Tuning an antibody against a small bacterial protein

The target is an unannotated bacterial protein, or possibly one domain of it. Our antibody Fv meets it where several strands, their neighboring loops and a short helix come together.

Target: MSELDITVKDVSGAQRQEVTVPGNAAALKIIAALVNQMNLPVNSPDNTPMSYKFHHEETGRQIKDEMTLLEAGVSNGDSLRLVPEIVAG

Starting antibody: VH: DVQLQESGPSLVKPSQTLSLTCSVTGDSVGSGLWSWIRKFPGNRLEYMGYVFKSGNTYYNPSLKSRISITRDTSKNQYYLDLNSVTTEDTATYYCANLKDDYWGQGTLVTVSA VL: DIVLTQSPATLSVTPGNSVSLSCRASQSVNIDLHWYQQKSHESPRLLIKFVSELASGIPSRFSGSGSGTDFTLSINSVETEDFGMYFCQQRGGRLDTFGGGTKLEIK

The predicted pose of the binder on its target:
Amino acid sequence: MSELDITVKDVSGAQRQEVTVPGNAAALKIIAALVNQMNLPVNSPDNTPMSYKFHHEETGRQIKDEMTLLEAGVSNGDSLRLVPEIVAG
Amino acid sequence: DVQLQESGPSLVKPSQTLSLTCSVTGDSVGSGLWSWIRKFPGNRLEYMGYVFKSGNTYYNPSLKSRISITRDTSKNQYYLDLNSVTTEDTATYYCANLKDDYWGQGTLVTVSA
Amino acid sequence: DIVLTQSPATLSVTPGNSVSLSCRASQSVNIDLHWYQQKSHESPRLLIKFVSELASGIPSRFSGSGSGTDFTLSINSVETEDFGMYFCQQRGGRLDTFGGGTKLEIK
């Protein structure tokens, strides 16, 4: 199992956690675990569903849900930001 | 500005422990990921391992039974201990933060009877 | 381990000419391939990150290209300050690895 030591931040940067995650798991799976662990909201104030995306600070790119972190160029010591998106219907 | 500087002995006898200190100014060793890298005669570079701000460490498997990387955030230093050295451990040792491209000047350590 | 093979080992060039340095990976490193320069008696310096992004302060005569397993560092119009060692590095696994280096020297 290929593990990565990273920092995960919420969109504001106010919440920061150092985590060890599997580098060969799909980003969507890791995001789901982190959203639950960090108790992040899953609905907007309008009660509209939200999902989260990883933004990789070091490349400036959003990571596709199906990509692994290693495929996206994430390495140890990197920072990922969880950015909410409104889910269309 | 961030500066890293290696310190420690330049000569170590076989079977002893090589101990180096990296002193960091301008940034905190409690923040980020801090590495040791060595360059052998003949210009081959080898990544040795890191300590991350979480306290987690990772070691090159070829060194795992012999290597320890630690830190002291109050002194803003991190350390390399390499046990049971042989002449094959003769190299220039660098401390580095690769993500931000900070490197020490390097220190040559010779392992010789 | 991911092995990075650099060629040529030594490249002699007259200032003003352009060169290309090769780095081949034993398996895909995706975009996590970087280039360093090391001059005599200096520490390594990052030139290119993520295959093709210039590091801060690096002249535009340096460029990087490639994908997967085959990568190239190009230097347009080599200047006298460019002579030294060049290393590729990958960070896409649990263990960072470096190539064996290419020495760029004056012809």

Numbering is sequential along each chain. Initially, the heavy chain covers target Asp5, Glu18, Glu58, Asn76 and Gly77, while the light chain lies near target Glu71 and Gly73. All structures and binding effects here are computed, and none has been tested experimentally. Each round mutates the reference, the best design so far.

Q: What do heavy-chain Lys99→Gly and light-chain Arg94→Gln do?

A: They are predicted to weaken binding sharply, leaving no reliable pose. Lys99 had a salt bridge to target Glu58 and a hydrogen bond to the target's Gly77 backbone; Arg94 only grazed the target. Losing positive charge beside acidic residues is a plausible cause.

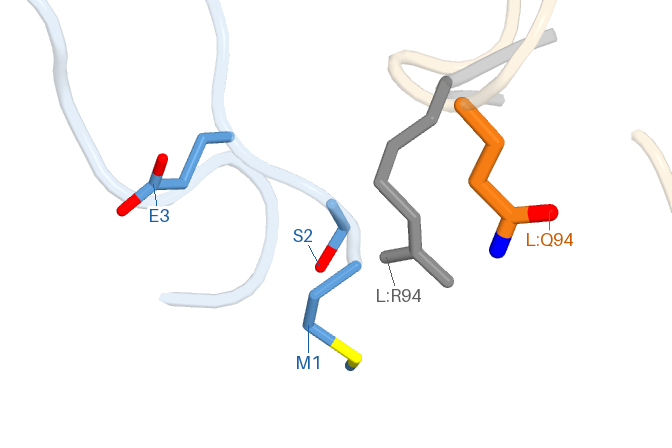
Light-chain Arg94→Gln near target Met1, Ser2 and Glu3, with the old side chain gray, the new orange and the target blue. These views use one predicted model apiece and draw its polar contacts as dashes; the text counts only contacts that most of the models share.

Q: How about heavy-chain Lys53→Ser with light-chain Gly93→Ser?

A: This pair is predicted to strengthen binding and becomes the reference. Ser53 hydrogen-bonds to target Glu18, giving up lysine's salt bridge there and its contacts with target Thr7. Ser93 makes no lasting contact, so the contacts do not readily explain the gain.

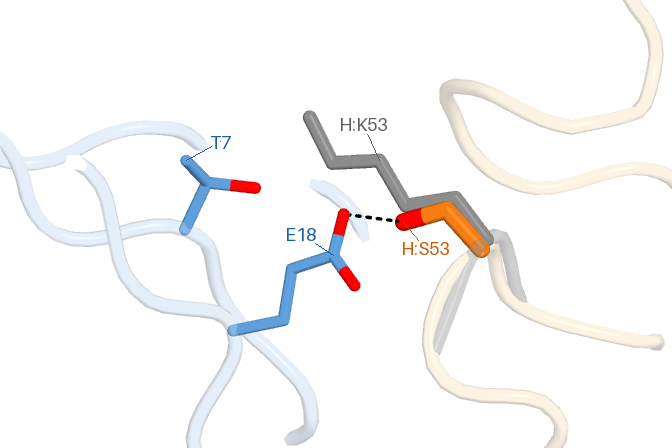
Heavy-chain Lys53→Ser beside target Thr7 and Glu18.

Q: What follows from heavy-chain Tyr50→Asp and light-chain Arg91→Leu?

A: Predicted binding weakens greatly, and the pose becomes uncertain. Tyr50 hydrogen-bonded to target Asp5 and Asn76, while Arg91 rested against target Ser75. Aspartate is shorter than tyrosine and may repel Asp5.

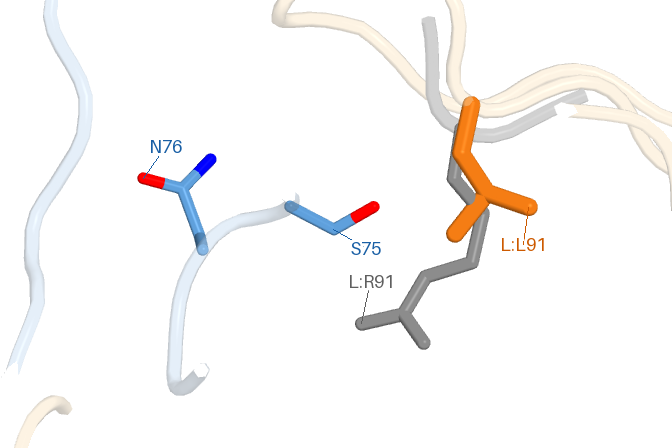
Light-chain Arg91→Leu, overlaid on the earlier pose, near target Ser75 and Asn76.

Q: And light-chain Asn30→Asp, Ile31→Thr and Arg94→His?

A: The trio is predicted to weaken binding severely. The pose shifts, residue 30 loosens from target Glu71, and residue 31 leaves target Ala72 and Gly73. The salt bridge Arg94 makes to target Glu3 in this reference also goes, probably because histidine is shorter and mostly neutral.

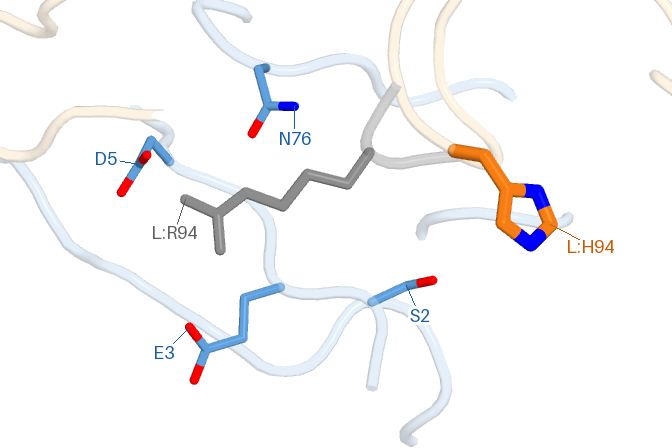
Light-chain Arg94→His among target Ser2, Glu3, Asp5 and Asn76.

Q: What about heavy-chain Ser53→Lys with light-chain Asn30→Gly?

A: Binding is predicted to weaken markedly, with no dependable pose. Ser53 had bonded to target Glu18, and Asn30 lay against target Glu71. Lys53 was compatible with the starting pose, so its return is an incomplete explanation.

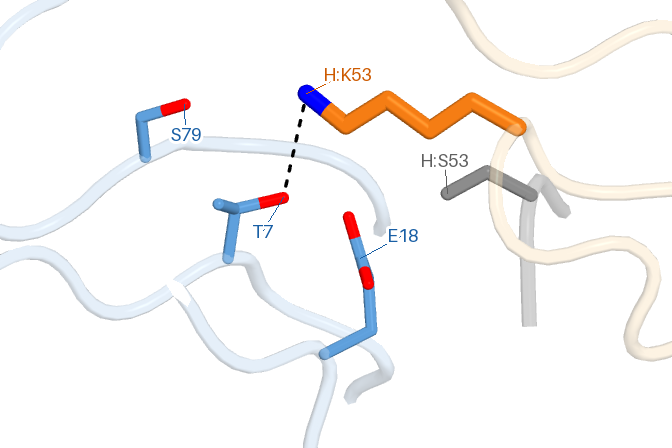
Heavy-chain Ser53→Lys near target Thr7, Glu18 and Ser79.

Q: How do heavy-chain Lys99→Tyr and light-chain Ile31→Asn fare?

A: They are predicted to weaken binding greatly, and no convincing pose emerges. Tyrosine cannot reproduce lysine's salt bridge to target Glu58, and polar asparagine may suit target Ala72 and Gly73 less than isoleucine did.

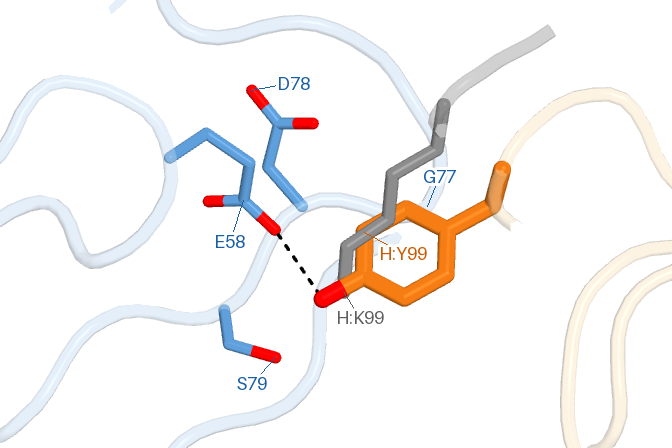
Heavy-chain Lys99→Tyr near target Glu58, Gly77, Asp78 and Ser79.

Q: What comes of heavy-chain Tyr50→His and Phe52→Trp plus light-chain Arg94→Tyr?

A: Predicted binding weakens steeply, and the placement is unreliable. Three contacts are disturbed at once: Tyr50 with target Asp5 and Asn76, Arg94 with target Glu3, and Phe52 with target Asp5, Ile6, Glu18 and Gly77. Tryptophan may crowd that last patch, but blame cannot be divided.

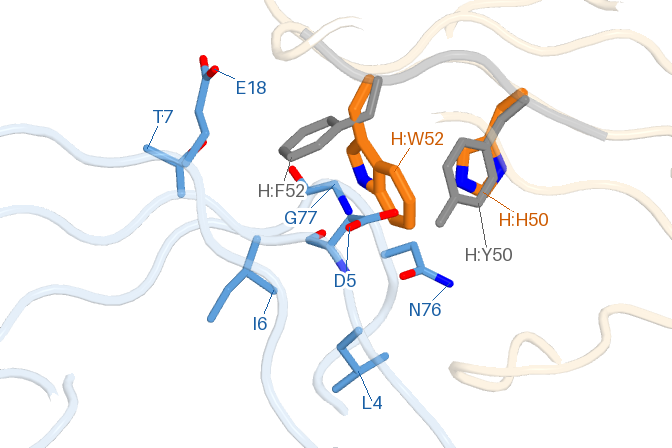
Heavy-chain Phe52→Trp and Tyr50→His, overlaid on the earlier pose, near target Asp5, Ile6, Glu18, Asn76 and Gly77.

Q: What does light-chain Asp32→His do alone?

A: It is predicted to strengthen binding and is carried forward. Aspartate touched target Gly73 and hydrogen-bonded to target Ser75. Histidine keeps the Gly73 contact, lies against target Leu70 and hydrogen-bonds to its backbone. A polar ring seems to suit this helix end, even though a few contacts lapse elsewhere.

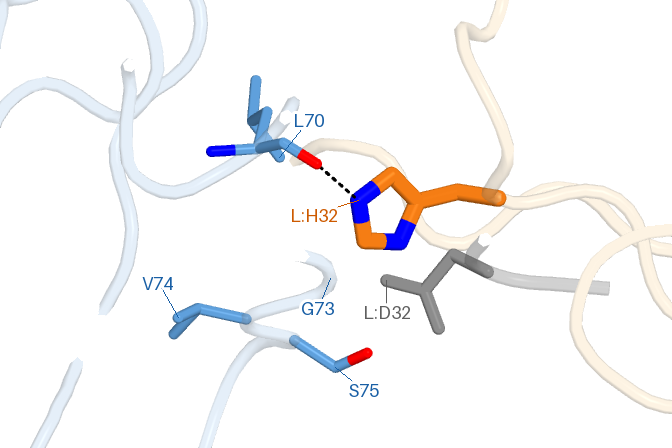
Light-chain Asp32→His beside target Leu70, Gly73, Val74 and Ser75.

Q: How about heavy-chain Asn56→Tyr with light-chain His32→Trp?

A: The pair is predicted to weaken binding substantially, leaving the pose unresolved. Asn56 only brushed target Asp5 and Thr20, whereas His32 was fitted against target Leu70 and Gly73. Either larger ring could be hard to accommodate.

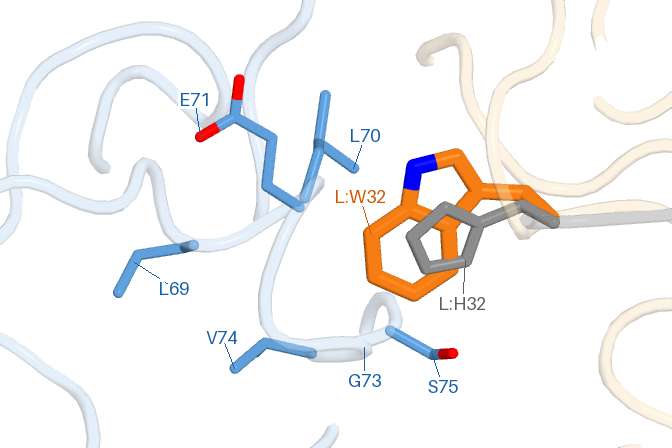
Light-chain His32→Trp, overlaid on the earlier pose, near target Leu70, Glu71, Gly73 and Ser75.

Q: What happens with heavy-chain Ser54→Asn and light-chain Gly92→Val?

A: They are predicted to strengthen binding, giving a new reference. Residue 54 still sits against target Glu18. Valine trades glycine's backbone hydrogen bond to target Ser2 for glancing contacts with target Ser2, Leu4 and Leu70. Modest hydrophobic contact may help, though neither mutation is isolated.

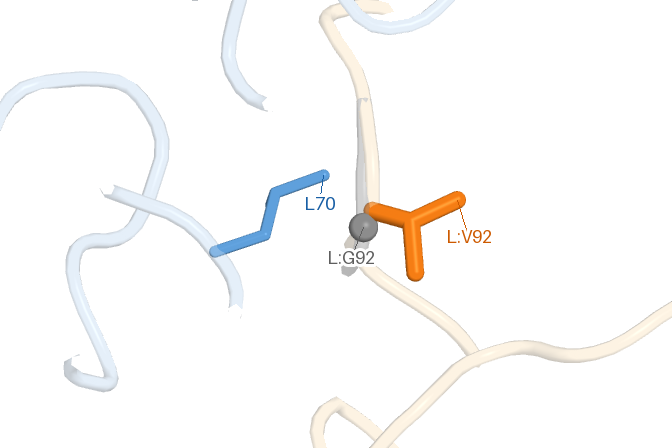
Light-chain Gly92→Val beside target Leu70.

Q: And light-chain Asn30→Gly, Ser93→Gly and Asp96→Thr?

A: Predicted binding strengthens, and all three are kept. Gly30 loses a faint contact with the target helix, Gly93 gives up a hydrogen bond to the target's Met1 backbone, and residue 96 makes no stable contact either way. Heavy-chain Ser53 gains packing against target Glu18, but the cause of the improvement is unclear. Gly30 evidently can be tolerated, despite round 5.

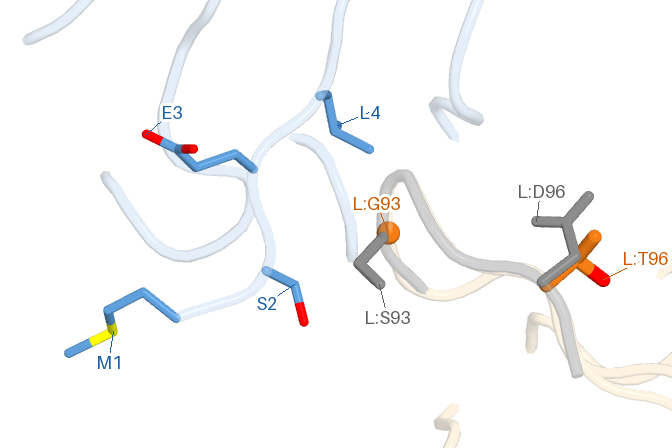
Light-chain Ser93→Gly and Asp96→Thr, with target Met1, Ser2, Glu3 and Leu4.

Q: What do heavy-chain Asn54→Ser and light-chain His32→Lys bring?

A: They are predicted to weaken binding considerably. Ser54 only skims target Glu18. Lys32 hydrogen-bonds to the backbone of target Leu70 and Val74 but loses the ring's packing against Leu70, and heavy-chain Phe52 leaves target Gly77. The new hydrogen bonds apparently cannot compensate.

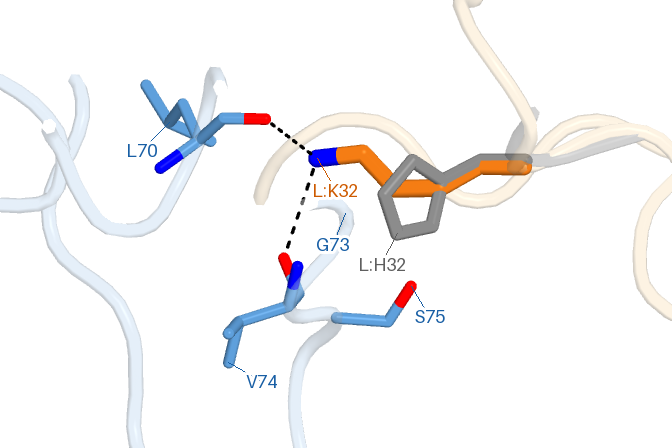
Light-chain His32→Lys, with the old binder overlaid on the new pose, near target Leu70, Gly73, Val74 and Ser75.

Q: What does heavy-chain Leu33→Met do alone?

A: Predicted binding is essentially unchanged, so leucine stays. Both side chains lie against target Asn76 and Gly77, suggesting that either medium-sized hydrophobic residue fills the space.

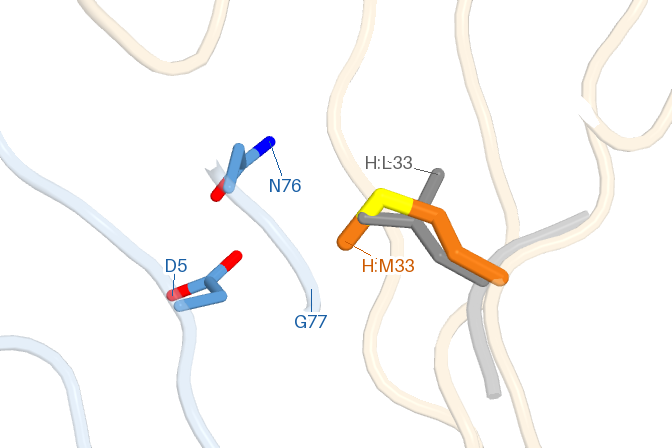
Heavy-chain Leu33→Met near target Asp5, Asn76 and Gly77.

Q: How do heavy-chain Lys99→Ser and light-chain Arg94→Ser fare?

A: They are predicted to weaken binding. The salt bridges to target Glu58 and Glu3 both disappear, and the pose shifts. Ser99 finds hydrogen bonds to target Gly77 and Asp78, but these seem a poor substitute for paired charges.

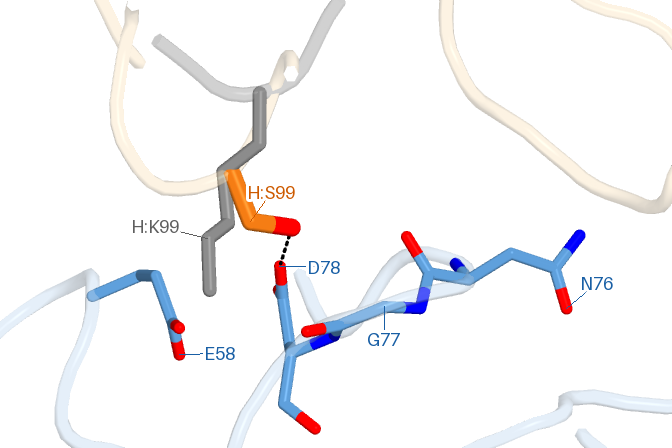
Heavy-chain Lys99→Ser near target Glu58, Asn76, Gly77 and Asp78.

Q: What about heavy-chain Leu33→Ser and Tyr50→Asn?

A: Binding is predicted to weaken sharply. Ser33 loses leucine's contact with target Asn76 and Gly77, and Asn50 makes neither of tyrosine's hydrogen bonds to target Asp5 and Asn76. Both replacements are probably too short.

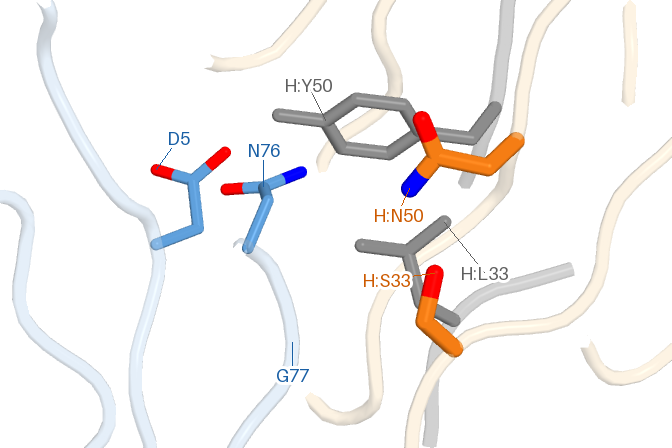
Heavy-chain Tyr50→Asn and Leu33→Ser near target Asp5, Asn76 and Gly77.

Q: What follows from light-chain Val92→Tyr and Arg94→Tyr?

A: The pair is predicted to weaken binding greatly. Tyr94 still rests on target Glu3 and Asn76 but lacks arginine's salt bridge and backbone hydrogen bond to Glu3. Tyr92 packs against target Leu70 while light-chain His32 loses that packing, so the two rings may compete.

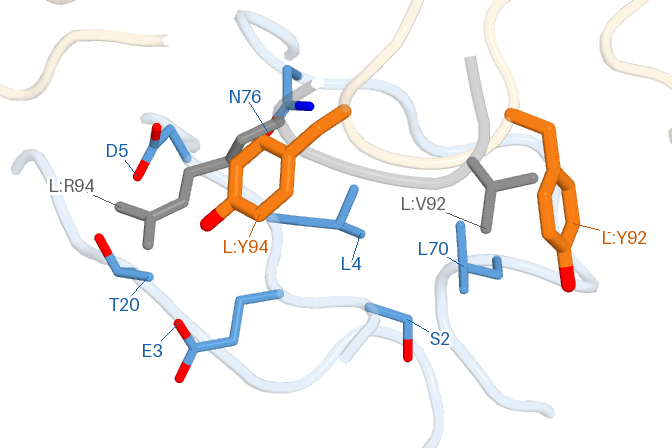
Light-chain Arg94→Tyr and Val92→Tyr near target Glu3, Leu4, Leu70 and Asn76.

Q: And heavy-chain Leu33→Met with light-chain His32→Met and Phe50→Leu?

A: Predicted binding weakens severely, in a different pose. Both light-chain residues leave target Gly73 for target Pro22, and Met33 moves to target Asp5, Glu18 and Val19. Since Met33 alone was neutral, losing the light-chain rings is the likelier cause.

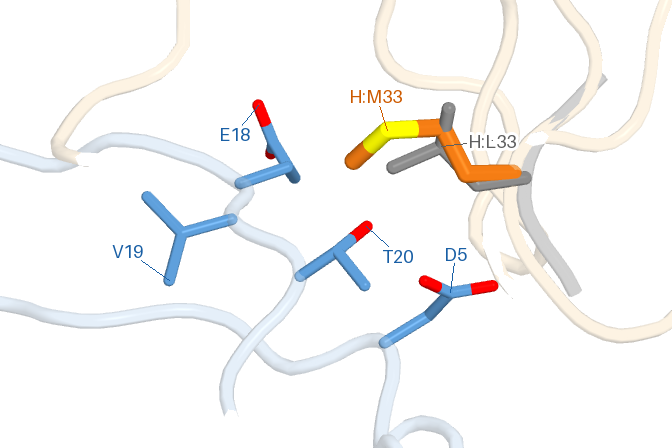
Heavy-chain Leu33→Met, with the old binder overlaid on the new pose, near target Asp5, Glu18, Val19 and Thr20.

The best design comes from round 11, with a confidently modeled interface and much stronger predicted binding than the start. It carries heavy-chain Lys53→Ser and Ser54→Asn, plus light-chain Asn30→Gly, Asp32→His, Gly92→Val and Asp96→Thr.

Final antibody: VH: DVQLQESGPSLVKPSQTLSLTCSVTGDSVGSGLWSWIRKFPGNRLEYMGYVFSNGNTYYNPSLKSRISITRDTSKNQYYLDLNSVTTEDTATYYCANLKDDYWGQGTLVTVSA VL: DIVLTQSPATLSVTPGNSVSLSCRASQSVGIHLHWYQQKSHESPRLLIKFVSELASGIPSRFSGSGSGTDFTLSINSVETEDFGMYFCQQRVGRLTTFGGGTKLEIK

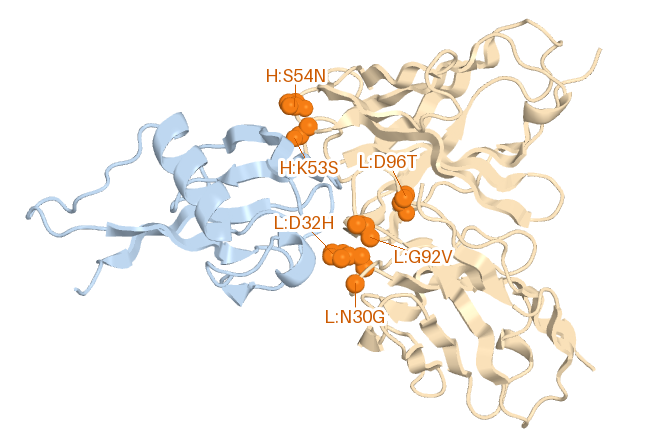
The final complex, with the target pale blue, the binder pale orange and side chains that differ from the start as orange spheres.

The predictions favor long, positive side chains at heavy-chain 99 and light-chain 94, pairing with target Glu58 and Glu3. Between them, they favor heavy-chain Tyr50 bonding to target Asp5 and Asn76, Phe52 against the neighboring strands, and leucine or methionine at 33 over target Asn76 and Gly77. Target Glu18 is met by small polar heavy-chain residues, Ser53 and Asn54. At target Leu70 and Gly73, light-chain His32 supplies both packing and a backbone hydrogen bond, with light-chain Phe50 alongside.

The predictions argue against removing either salt bridge, shortening heavy-chain 33 and 50, or putting bulkier rings at heavy-chain 52 or light-chain 32 and 92. Most of these preferences are inferred from combined mutations; only histidine over aspartate at light-chain 32 and the tolerance for methionine at heavy-chain 33 were isolated.